# A Minibinder for UDP-Glucose 4-Epimerase

The target is a UDP-glucose 4-epimerase protein, or possibly one domain of it, from an unclassified Caudoviricetes virus. Its site spans helices, loops and strands, mixing aromatic rings and prolines with charged side chains.

Target sequence: MLKRNVLLTGSAGYIGCVVGDRLRKSNNTALTTLDRKYHITEGAHHIQGDVKNLINSEQDVLVHLAALISVPESHSHAEEYYDNNCSQFHEMLNLNQNHFGHLIYASSFSIYDENLEIYPKSVYASTKLEGEWIVKRWAQTMNQDYSILRFANPIGVSQSLHSHIADRIQSSYANVMWRLARCKLLGEMFYIHDLPGMTRDFYPVEWIGYVIDWIAKNGPVGTVNLGSGKPVSVMNLLQHICEKYNISYKYVLPPEGTALGITKKVDVFKEGIPDFDTYDPVAYCEKSFLDYLSLIQNAN

Starting binder, 82 residues: DDDDDDDDDERKEKARKRLAEIRKILEKLYEALGDFDGDDELFEKARKEYRKFSKKYFRIDFELYFGDNPDLFDQFFNYDDF

Folding the sequences together gives this model.
Amino acid sequence: MLKRNVLLTGSAGYIGCVVGDRLRKSNNTALTTLDRKYHITEGAHHIQGDVKNLINSEQDVLVHLAALISVPESHSHAEEYYDNNCSQFHEMLNLNQNHFGHLIYASSFSIYDENLEIYPKSVYASTKLEGEWIVKRWAQTMNQDYSILRFANPIGVSQSLHSHIADRIQSSYANVMWRLARCKLLGEMFYIHDLPGMTRDFYPVEWIGYVIDWIAKNGPVGTVNLGSGKPVSVMNLLQHICEKYNISYKYVLPPEGTALGITKKVDVFKEGIPDFDTYDPVAYCEKSFLDYLSLIQNAN
Amino acid sequence: DDDDDDDDDERKEKARKRLAEIRKILEKLYEALGDFDGDDELFEKARKEYRKFSKKYFRIDFELYFGDNPDLFDQFFNYDDF
């Protein structure tokens, strides 16, 4: 039986490491990875480079995770974000046209307001929305399949993340549990947005690996929202962890227009996800904080 | 001095409205394009306008928030991003 050829871009990133680890272990899958960073994924062929230089790549599935992802950075580097996330992505697809049978695209809940209406509030979010339009147009024009996955907030640590721990310690754009762990280790003040009704959907990053592997095997799902469907009060969660683990903190006003909650209807993709029905998001966030703290301490 | 705050809010609202209009046009153009390569002049004009107003809108918001709160930049993160 022929193996399914899968190309994963952004393979050295947070989500990319988890997805790559899942896909390299997947039955009947031949994995190729691409990232600007050097990255050894055992059992996969790695291409170190930019997506814009990918020419004549023929793959059954393209999993496109590669993007610039920092919301604050996107405000001061808007042209770079549009070029990287949109123009180079479009050019890669144009240079490879129908060489990908199924495109799995990583989008973001950041394109929504609290009512799940399209209302991007950052340059980053605007680039992800344009990327969705590029995917749909490509699929229609090339008569190929697509899956657009709008991610909520992945958190957690997996074995595949150990090789990236040093980069995570230096990054100011890491997820909230990393930032809490960093503040604990360095004795720094943590700032909690004073927005008591704000909720978010936090879920294990490994769930993305399960979902992408399933979609690559079973075919397209169109546009879906990917989260646990179990909202967490962010203010309460952060206050709890700061008080329990003796992290100094202050309340600060959030930017005007900060979305109150993305707790409305979320498409829940539970097929192939172990422990979904027993998932406790608050407990998992606290565990994630402790796991990050342990990794940072051991890496020193 | 309250008038300065109102002027910035008006600039933000005007930019937001223009961004929404251009977003709808660009979405429709993406749906209507015959070829994928994007050589259509109207399409490229719409992309440029969308990106121009997107940058302008978020620069205003950035200046309003981080201008007075520089220490928060390193702590800022988007709870909605992957």
């Amino acid at each position: 039986m022929l193996k399914r050829n899968v190309l994963l871009t952004g393979s050295a990133g947070y989500i990319g490491c988890v997805v790559g680890d899942r896909l390299r272990k997947s039955n009947n899958t031949a994995l190729t990875t691409l990232d600007r960073k050097y990255h050894i994924t055992e059992g996969a062929h790695h291409i170190q480079g930019d997506v814009k230089n990918l020419i004549n790549s023929e793959q059954d599935v393209l999993v496109h995770l590669a993007a610039l992802i920092s919301v604050p950075e996107s405000h001061s580097h808007a042209e770079e974000y549009y070029d990287n996330n949109c123009s180079q992505f479009h050019e890669m697809l144009n240079l490879n046209q129908n060489h990908f049978g199924h495109l799995i695209y990583a989008s973001s809940f950041s394109i929504y307001d609290e009512n799940l209406e399209i209302y991007p509030k950052s340059v980053y979010a605007s680039t992800k929305l344009e990327g969705e339009w590029i995917v749909k147009r490509w699929a229609q024009t090339m008569n190929q399949d697509y899956s657009i996955l709008r991610f909520a907030n992945p958190i957690g640590v997996s074995q595949s993340l150990h090789s990236h721990i040093a980069d995570r310690i230096q990054s100011s754009y890491a997820n909230v549990m990393w930032r809490l762990a960093r503040c604990k280790l360095l004795g720094e003040m943590f700032y909690i947005h004073d927005l008591p009704g704000m909720t978010r959907d936090f879920y294990p990053v490994e769930w993305i690996g399960y979902v992408i592997d399933w979609i690559a095997k079973n075919g397209p799902v169109g546009t879906v929202n990917l989260g646990s469907g179990k909202p967490v009060s962010v203010m309460n969660l952060l206050q709890h962890i700061c008080e329990k683990y003796n992290i100094s903190y202050k309340y600060v006003l959030p930017p005007e227009g900060t979305a109150l909650g993305i707790t409305k209807k979320v498409d829940v993709f539970k097929e192939g996800i172990p422990d979904f029905d027993t998932y406790d998001p608050v407990a998992y966030c606290e565990k994630s904080f402790l796991d990050y703290l342990s990794l940072i301490q051991n890496a020193n | 001095d309250d008038d300065d705050d109102d002027d910035d809010d008006e600039r933000k609202e005007k930019a937001r409205k223009r961004l929404a209009e251009i977003r709808k046009i660009l979405e429709k153009l993406y749906e209507a394009l015959g070829d994928f390569d994007g050589d259509d002049e109207l399409f490229e004009k719409a992309r440029k306008e969308y990106r121009k107003f997107s940058k302008k809108y978020f620069r205003i918001d950035f200046e309003l928030y981080f201008g007075d709160n520089p220490d928060l930049f390193d702590q800022f993160f988007n709870y909605d991003d992957f």

Every structure and outcome here is a computed prediction, untested at the bench. Each variant is compared with the baseline, the best design so far.

## The binder's first loop and helix 2

Q: Would F36Y with Y50F tighten or loosen the grip on the target?

A: Tighten it greatly, by prediction, and both edits enter the baseline. Loop residue 36 gives up a broad, largely hydrophobic patch, keeping only target R137. Residue 50 sheds its hydroxyl but stays against target S126 and W133. Binder Y30 gains packing on target I118, P120 and L129, which may help, though neither edit is isolated.

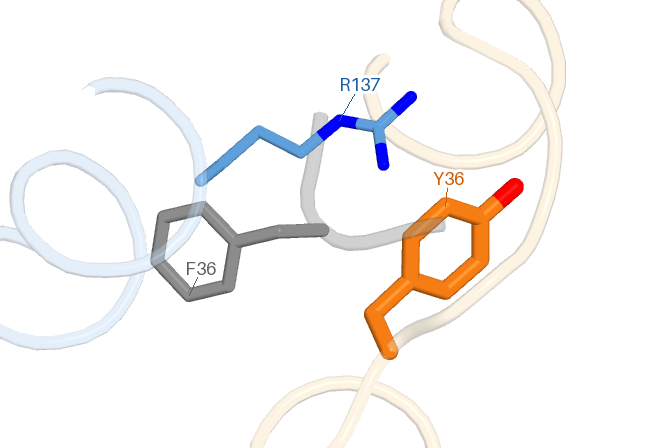
F36Y near target R137, with the old binder laid onto the new pose (old side chain gray, new orange, target blue). The close-ups each come from a single predicted structure, whose polar contacts are dashed; some don't hold up in repeat predictions, and the text doesn't count them.

Q: True or false: with R47D and S54G, the binder no longer binds as well as the baseline.

A: True; predicted binding is far weaker, with no reliable placement. Binder R47 hydrogen-bonds to target H90 and pairs with target E130, which aspartate would probably repel. Binder S54 only grazes the target.

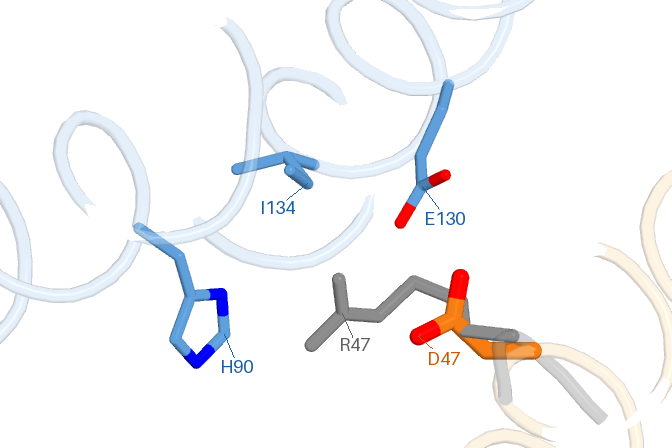
R47D beside target H90, E130 and I134.

Q: Is the F58H, F77I variant better, worse or the same as the baseline for binding?

A: Far worse in the model, which cannot settle on a pose. Binder F58 nestles against target H75 and the stretch from P120 to V123, packing that polar histidine may fail to reproduce. Binder F77, in the tail, makes only glancing contact.

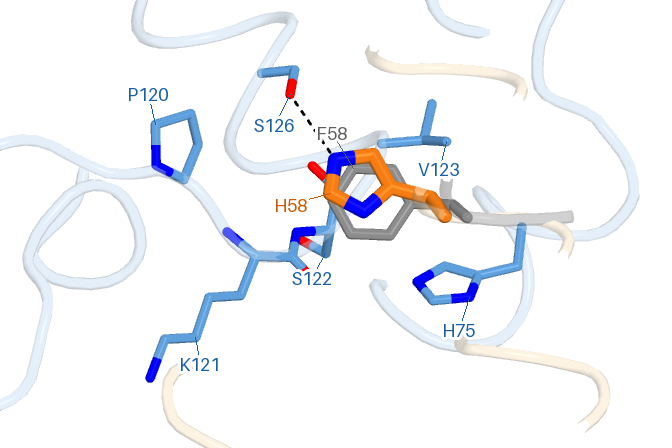
F58H among target H75, P120, K121, S122 and V123.

Q: How does S54G with Y65N look for binding?

A: Poor; predicted binding deteriorates. Binder Y65 lies on target P255, whereas asparagine merely brushes target E256. Glycine makes no lasting contact and may loosen helix 2, where binder F58 loses target H75.

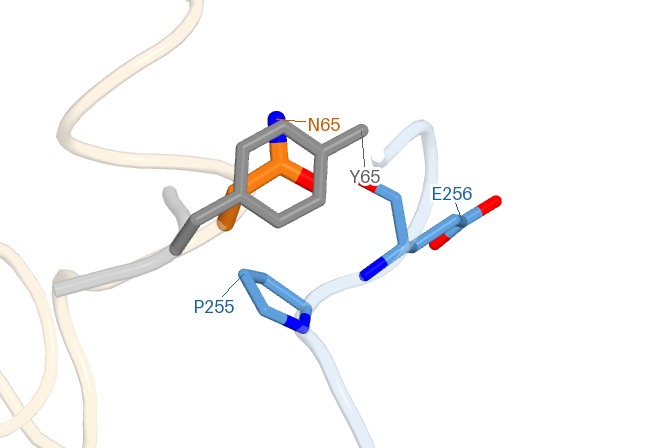
Y65N near target P255 and E256.

## Across the helices and the tail

Q: Is R16K with F58E expected to increase affinity?

A: No; a large decrease is expected, and the pose becomes uncertain. Lysine keeps the charge with which binder R16, in helix 1, pairs with target E256. Glutamate puts a charge where binder F58 packs its ring, plausibly the greater cost.

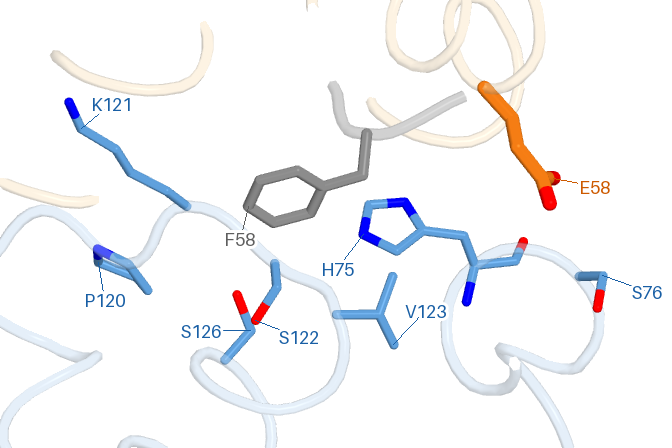
F58E, laid onto the earlier design's pose, near target H75, P120, K121 and V123.

Q: Would R23I, F73D and F82L tighten or loosen the grip?

A: Loosen it sharply, the model predicts, and the pose shifts. Residue 23 still meets target Y119, but aspartate in helix 3 loses the ring's contact with target P72. The terminal leucine keeps target P154 while losing a backbone hydrogen bond to target Y124. Binder Y30 also leaves target I118 and P120.

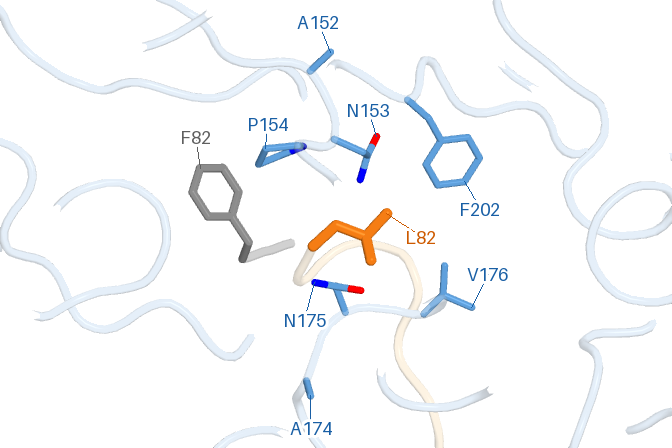
F82L near target N153, P154, V176 and F202.

Q: True or false: with E44S and R51F, the binder falls short of the baseline.

A: True; it is predicted to bind far less well, with no dependable pose. Phenylalanine cannot supply binder R51's hydrogen bond to target S87 or its salt bridge with target E130, a plausible cost. Binder E44 only skims target H90.

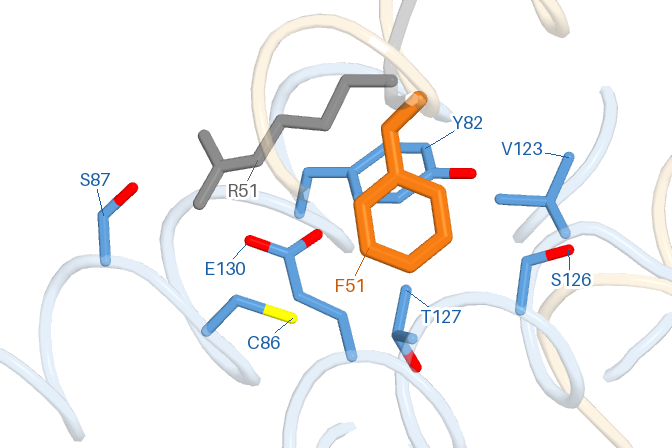
R51F, laid onto the earlier design's pose, near target Y82, S87 and E130.

Q: Is the F43H, E44F, Q75E variant better, worse or the same for binding?

A: Far worse by prediction, and no clear binding mode emerges. Binder F43, in helix 2, rests on target W133 and R137, and binder Q75, in helix 3, on target Y191. Added polarity may hurt both patches, although the bulky ring at 44 could also contribute.

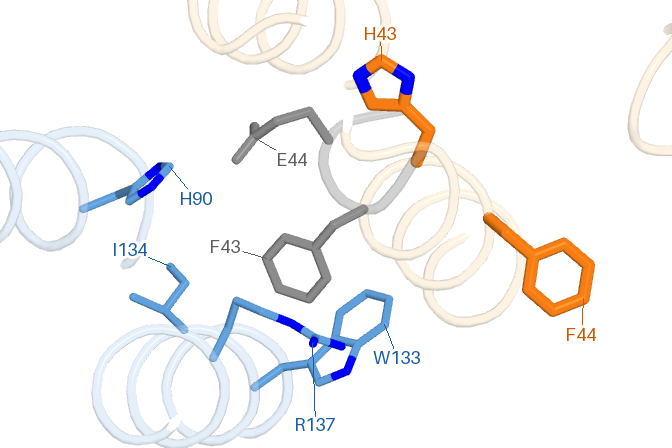
F43H and E44F beside target H90, W133, I134 and R137.

Q: How does L33R with F76N look for binding?

A: Very poor; computed binding falls steeply and the placement is unreliable. Binder L33, in helix 1, leans on target W133, while binder F76, in helix 3, covers target H193 and P255. Both edits put polar groups where hydrophobic packing seems useful.

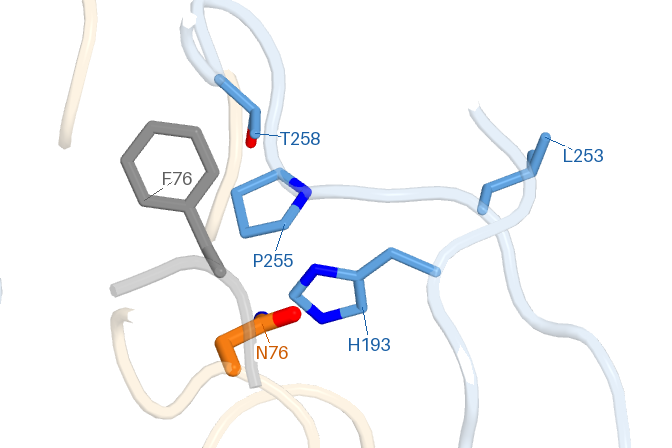
F76N near target H193, L253 and P255.

Q: Is F50I with N78K expected to raise affinity?

A: No; a large drop is expected, with a shifted pose. Isoleucine keeps target W133 but loses target S126, suggesting that a flat ring fills this space better. Tail residue 78 has no stable contact before or after.

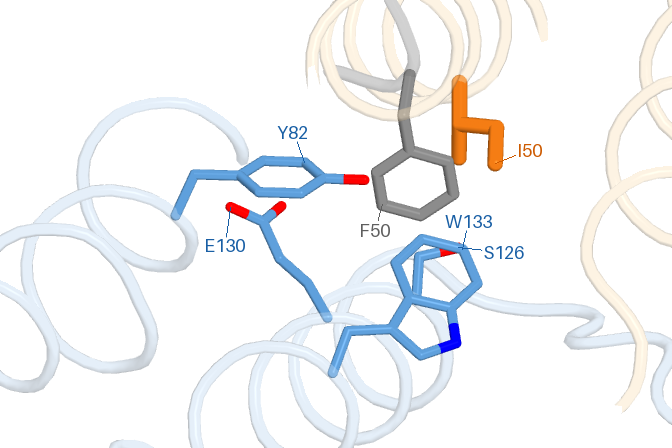
F50I among target Y82, S126, E130 and W133.

## Charged side chains and their neighbours

Q: Would R16S with D40P tighten or loosen the hold?

A: Loosen it greatly, in a prediction that leaves the pose unresolved. The edits remove the charges that pair binder R16 with target E256 and binder D40 with target R137. Proline may also alter the start of helix 2.

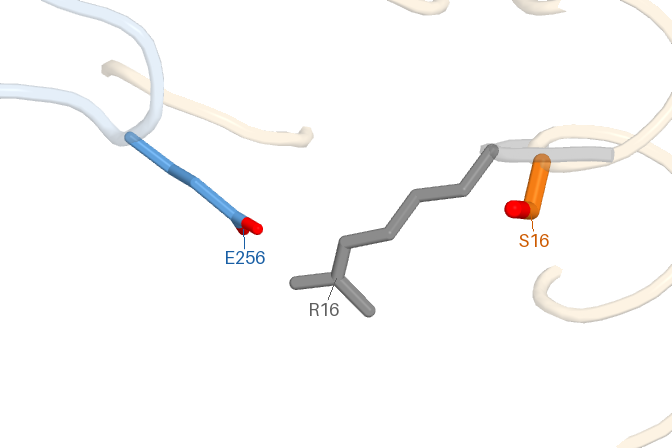
R16S, laid onto the earlier design's pose, near target E256.

Q: True or false: with R51K, Y65K and F66Y, the binder no longer matches the baseline's binding.

A: False; it is predicted to bind better, and all three edits join the baseline. Binder K51 stays on target Y82 but pairs with target E79 instead of E130. Binder K65 retains target P255, which residue 66, previously without a regular partner, now also meets. The new pairing and packing may both help, but their effects cannot be separated.

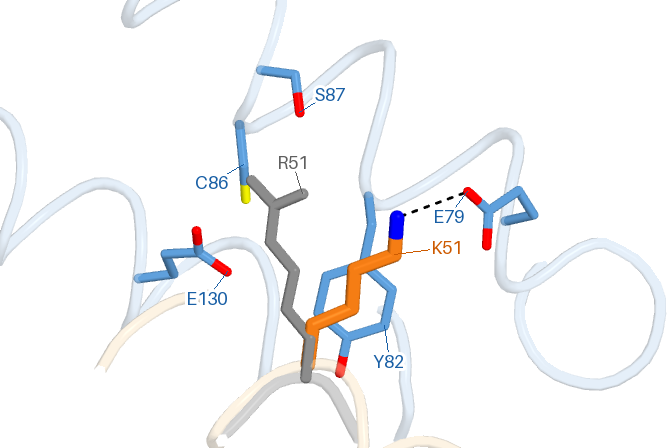
R51K among target E79, Y82, S87 and E130.

Q: Is the R23L, Y66R, D81E variant better, worse or the same as this baseline?

A: Far worse for predicted binding, with no trustworthy pose. Binder R23 lies against target Y119, and binder Y66 against target P255; the replacements may disturb that packing. Tail residue D81 hardly reaches the target.

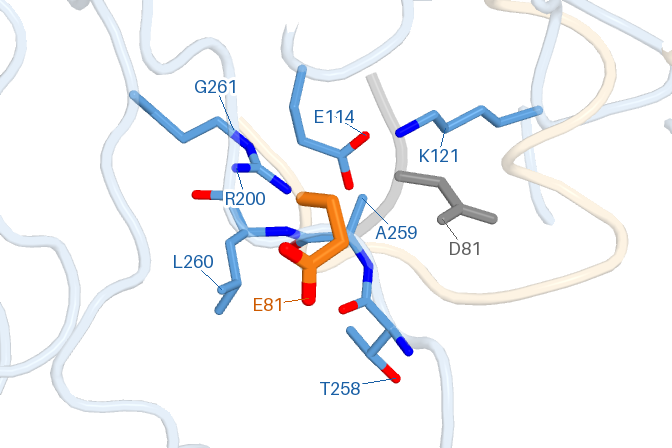
D81E, laid onto the earlier design's pose, near target E114, K121 and R200.

Q: How do L33I, D40K and F76W look for binding?

A: Poor; modelled binding declines. Isoleucine keeps target W133, but reversing the charge at 40 breaks the salt bridge with target R137. Tryptophan meets target P72 instead of H193 and V252, perhaps because it is too large for the original position.

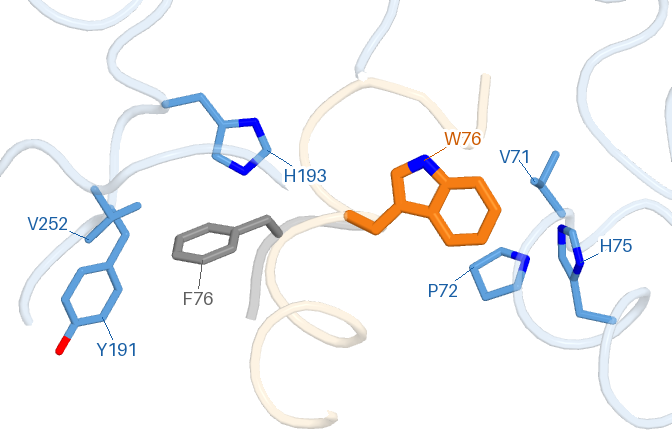
F76W near target P72, H193 and V252.

Q: Are R23Y, R47H and F77V expected to increase affinity?

A: No; a steep decrease is expected. Residue 23 loses target Y119. Histidine hydrogen-bonds to target E130 but forfeits arginine's salt bridge and its reach to target H90 and I134. Binder F77 in this baseline covers target V71, P72 and H75, while the smaller valine holds none steadily.

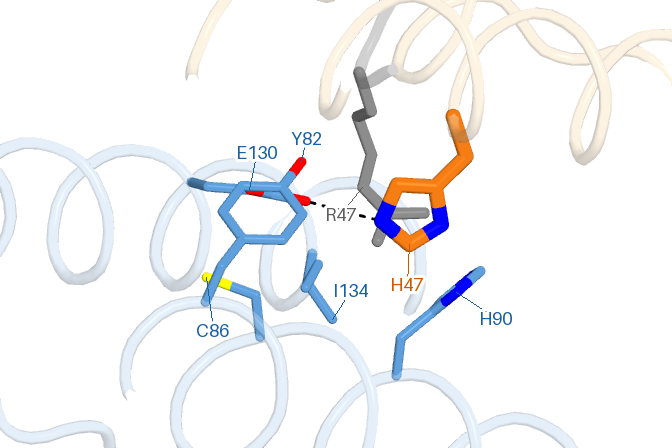
R47H beside target H90, E130 and I134.

Q: Would R23V, L29R and D39V tighten or loosen the grip?

A: Loosen it severely, the model predicts, leaving the binder's position in doubt. Valine at 23 may be too short for target Y119 and is generally a poor helix former. Binder L29 and D39 only brush target W133 and R137, respectively, so their contacts explain little.

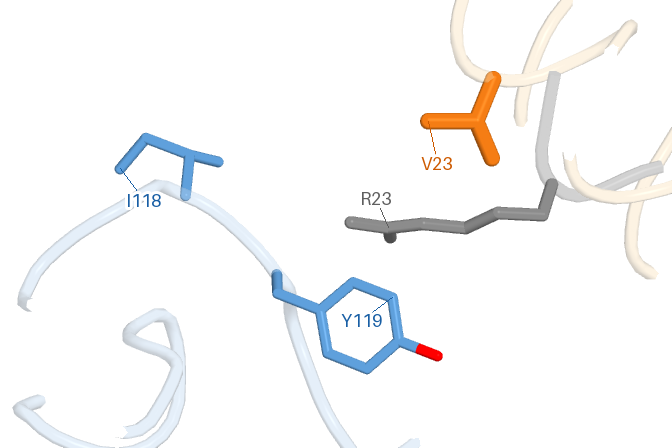
R23V, laid onto the earlier design's pose, near target I118 and Y119.

## The whole interface

The best design carries F36Y, Y50F, R51K, Y65K and F66Y. Its interface is confidently modelled, and it is predicted to bind far better than the starting binder.

Final sequence: DDDDDDDDDERKEKARKRLAEIRKILEKLYEALGDYDGDDELFEKARKEFKKFSKKYFRIDFELKYGDNPDLFDQFFNYDDF

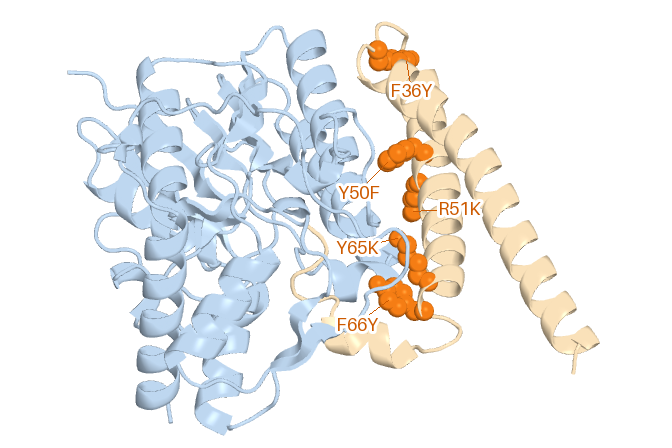
The final complex, target pale blue and binder pale orange, with side chains that differ from the start as orange spheres.

The predictions favor aromatic packing across the site, though grouped edits make each positional preference an inference. Binder Y30, F43 and F50, helped by L33, gather around target W133. Binder F58 covers target H75 and P120 to V123, binder F73 and F77 meet target P72, binder F76 meets target H193, and binder Y66 meets target P255.

They also favor complementary charges: an acid at binder 40 for target R137, arginine at 47 for target E130, and lysines at 51 and 55 for target E79. Arginine at binder 23, against target Y119, is worth keeping, since every variant replacing it fares far worse.

The predictions argue against reversing the charges at binder 40 or 47, putting polar groups at 43, 58, 73 or 76, or trading the rings at 50 and 77 for branched aliphatic side chains.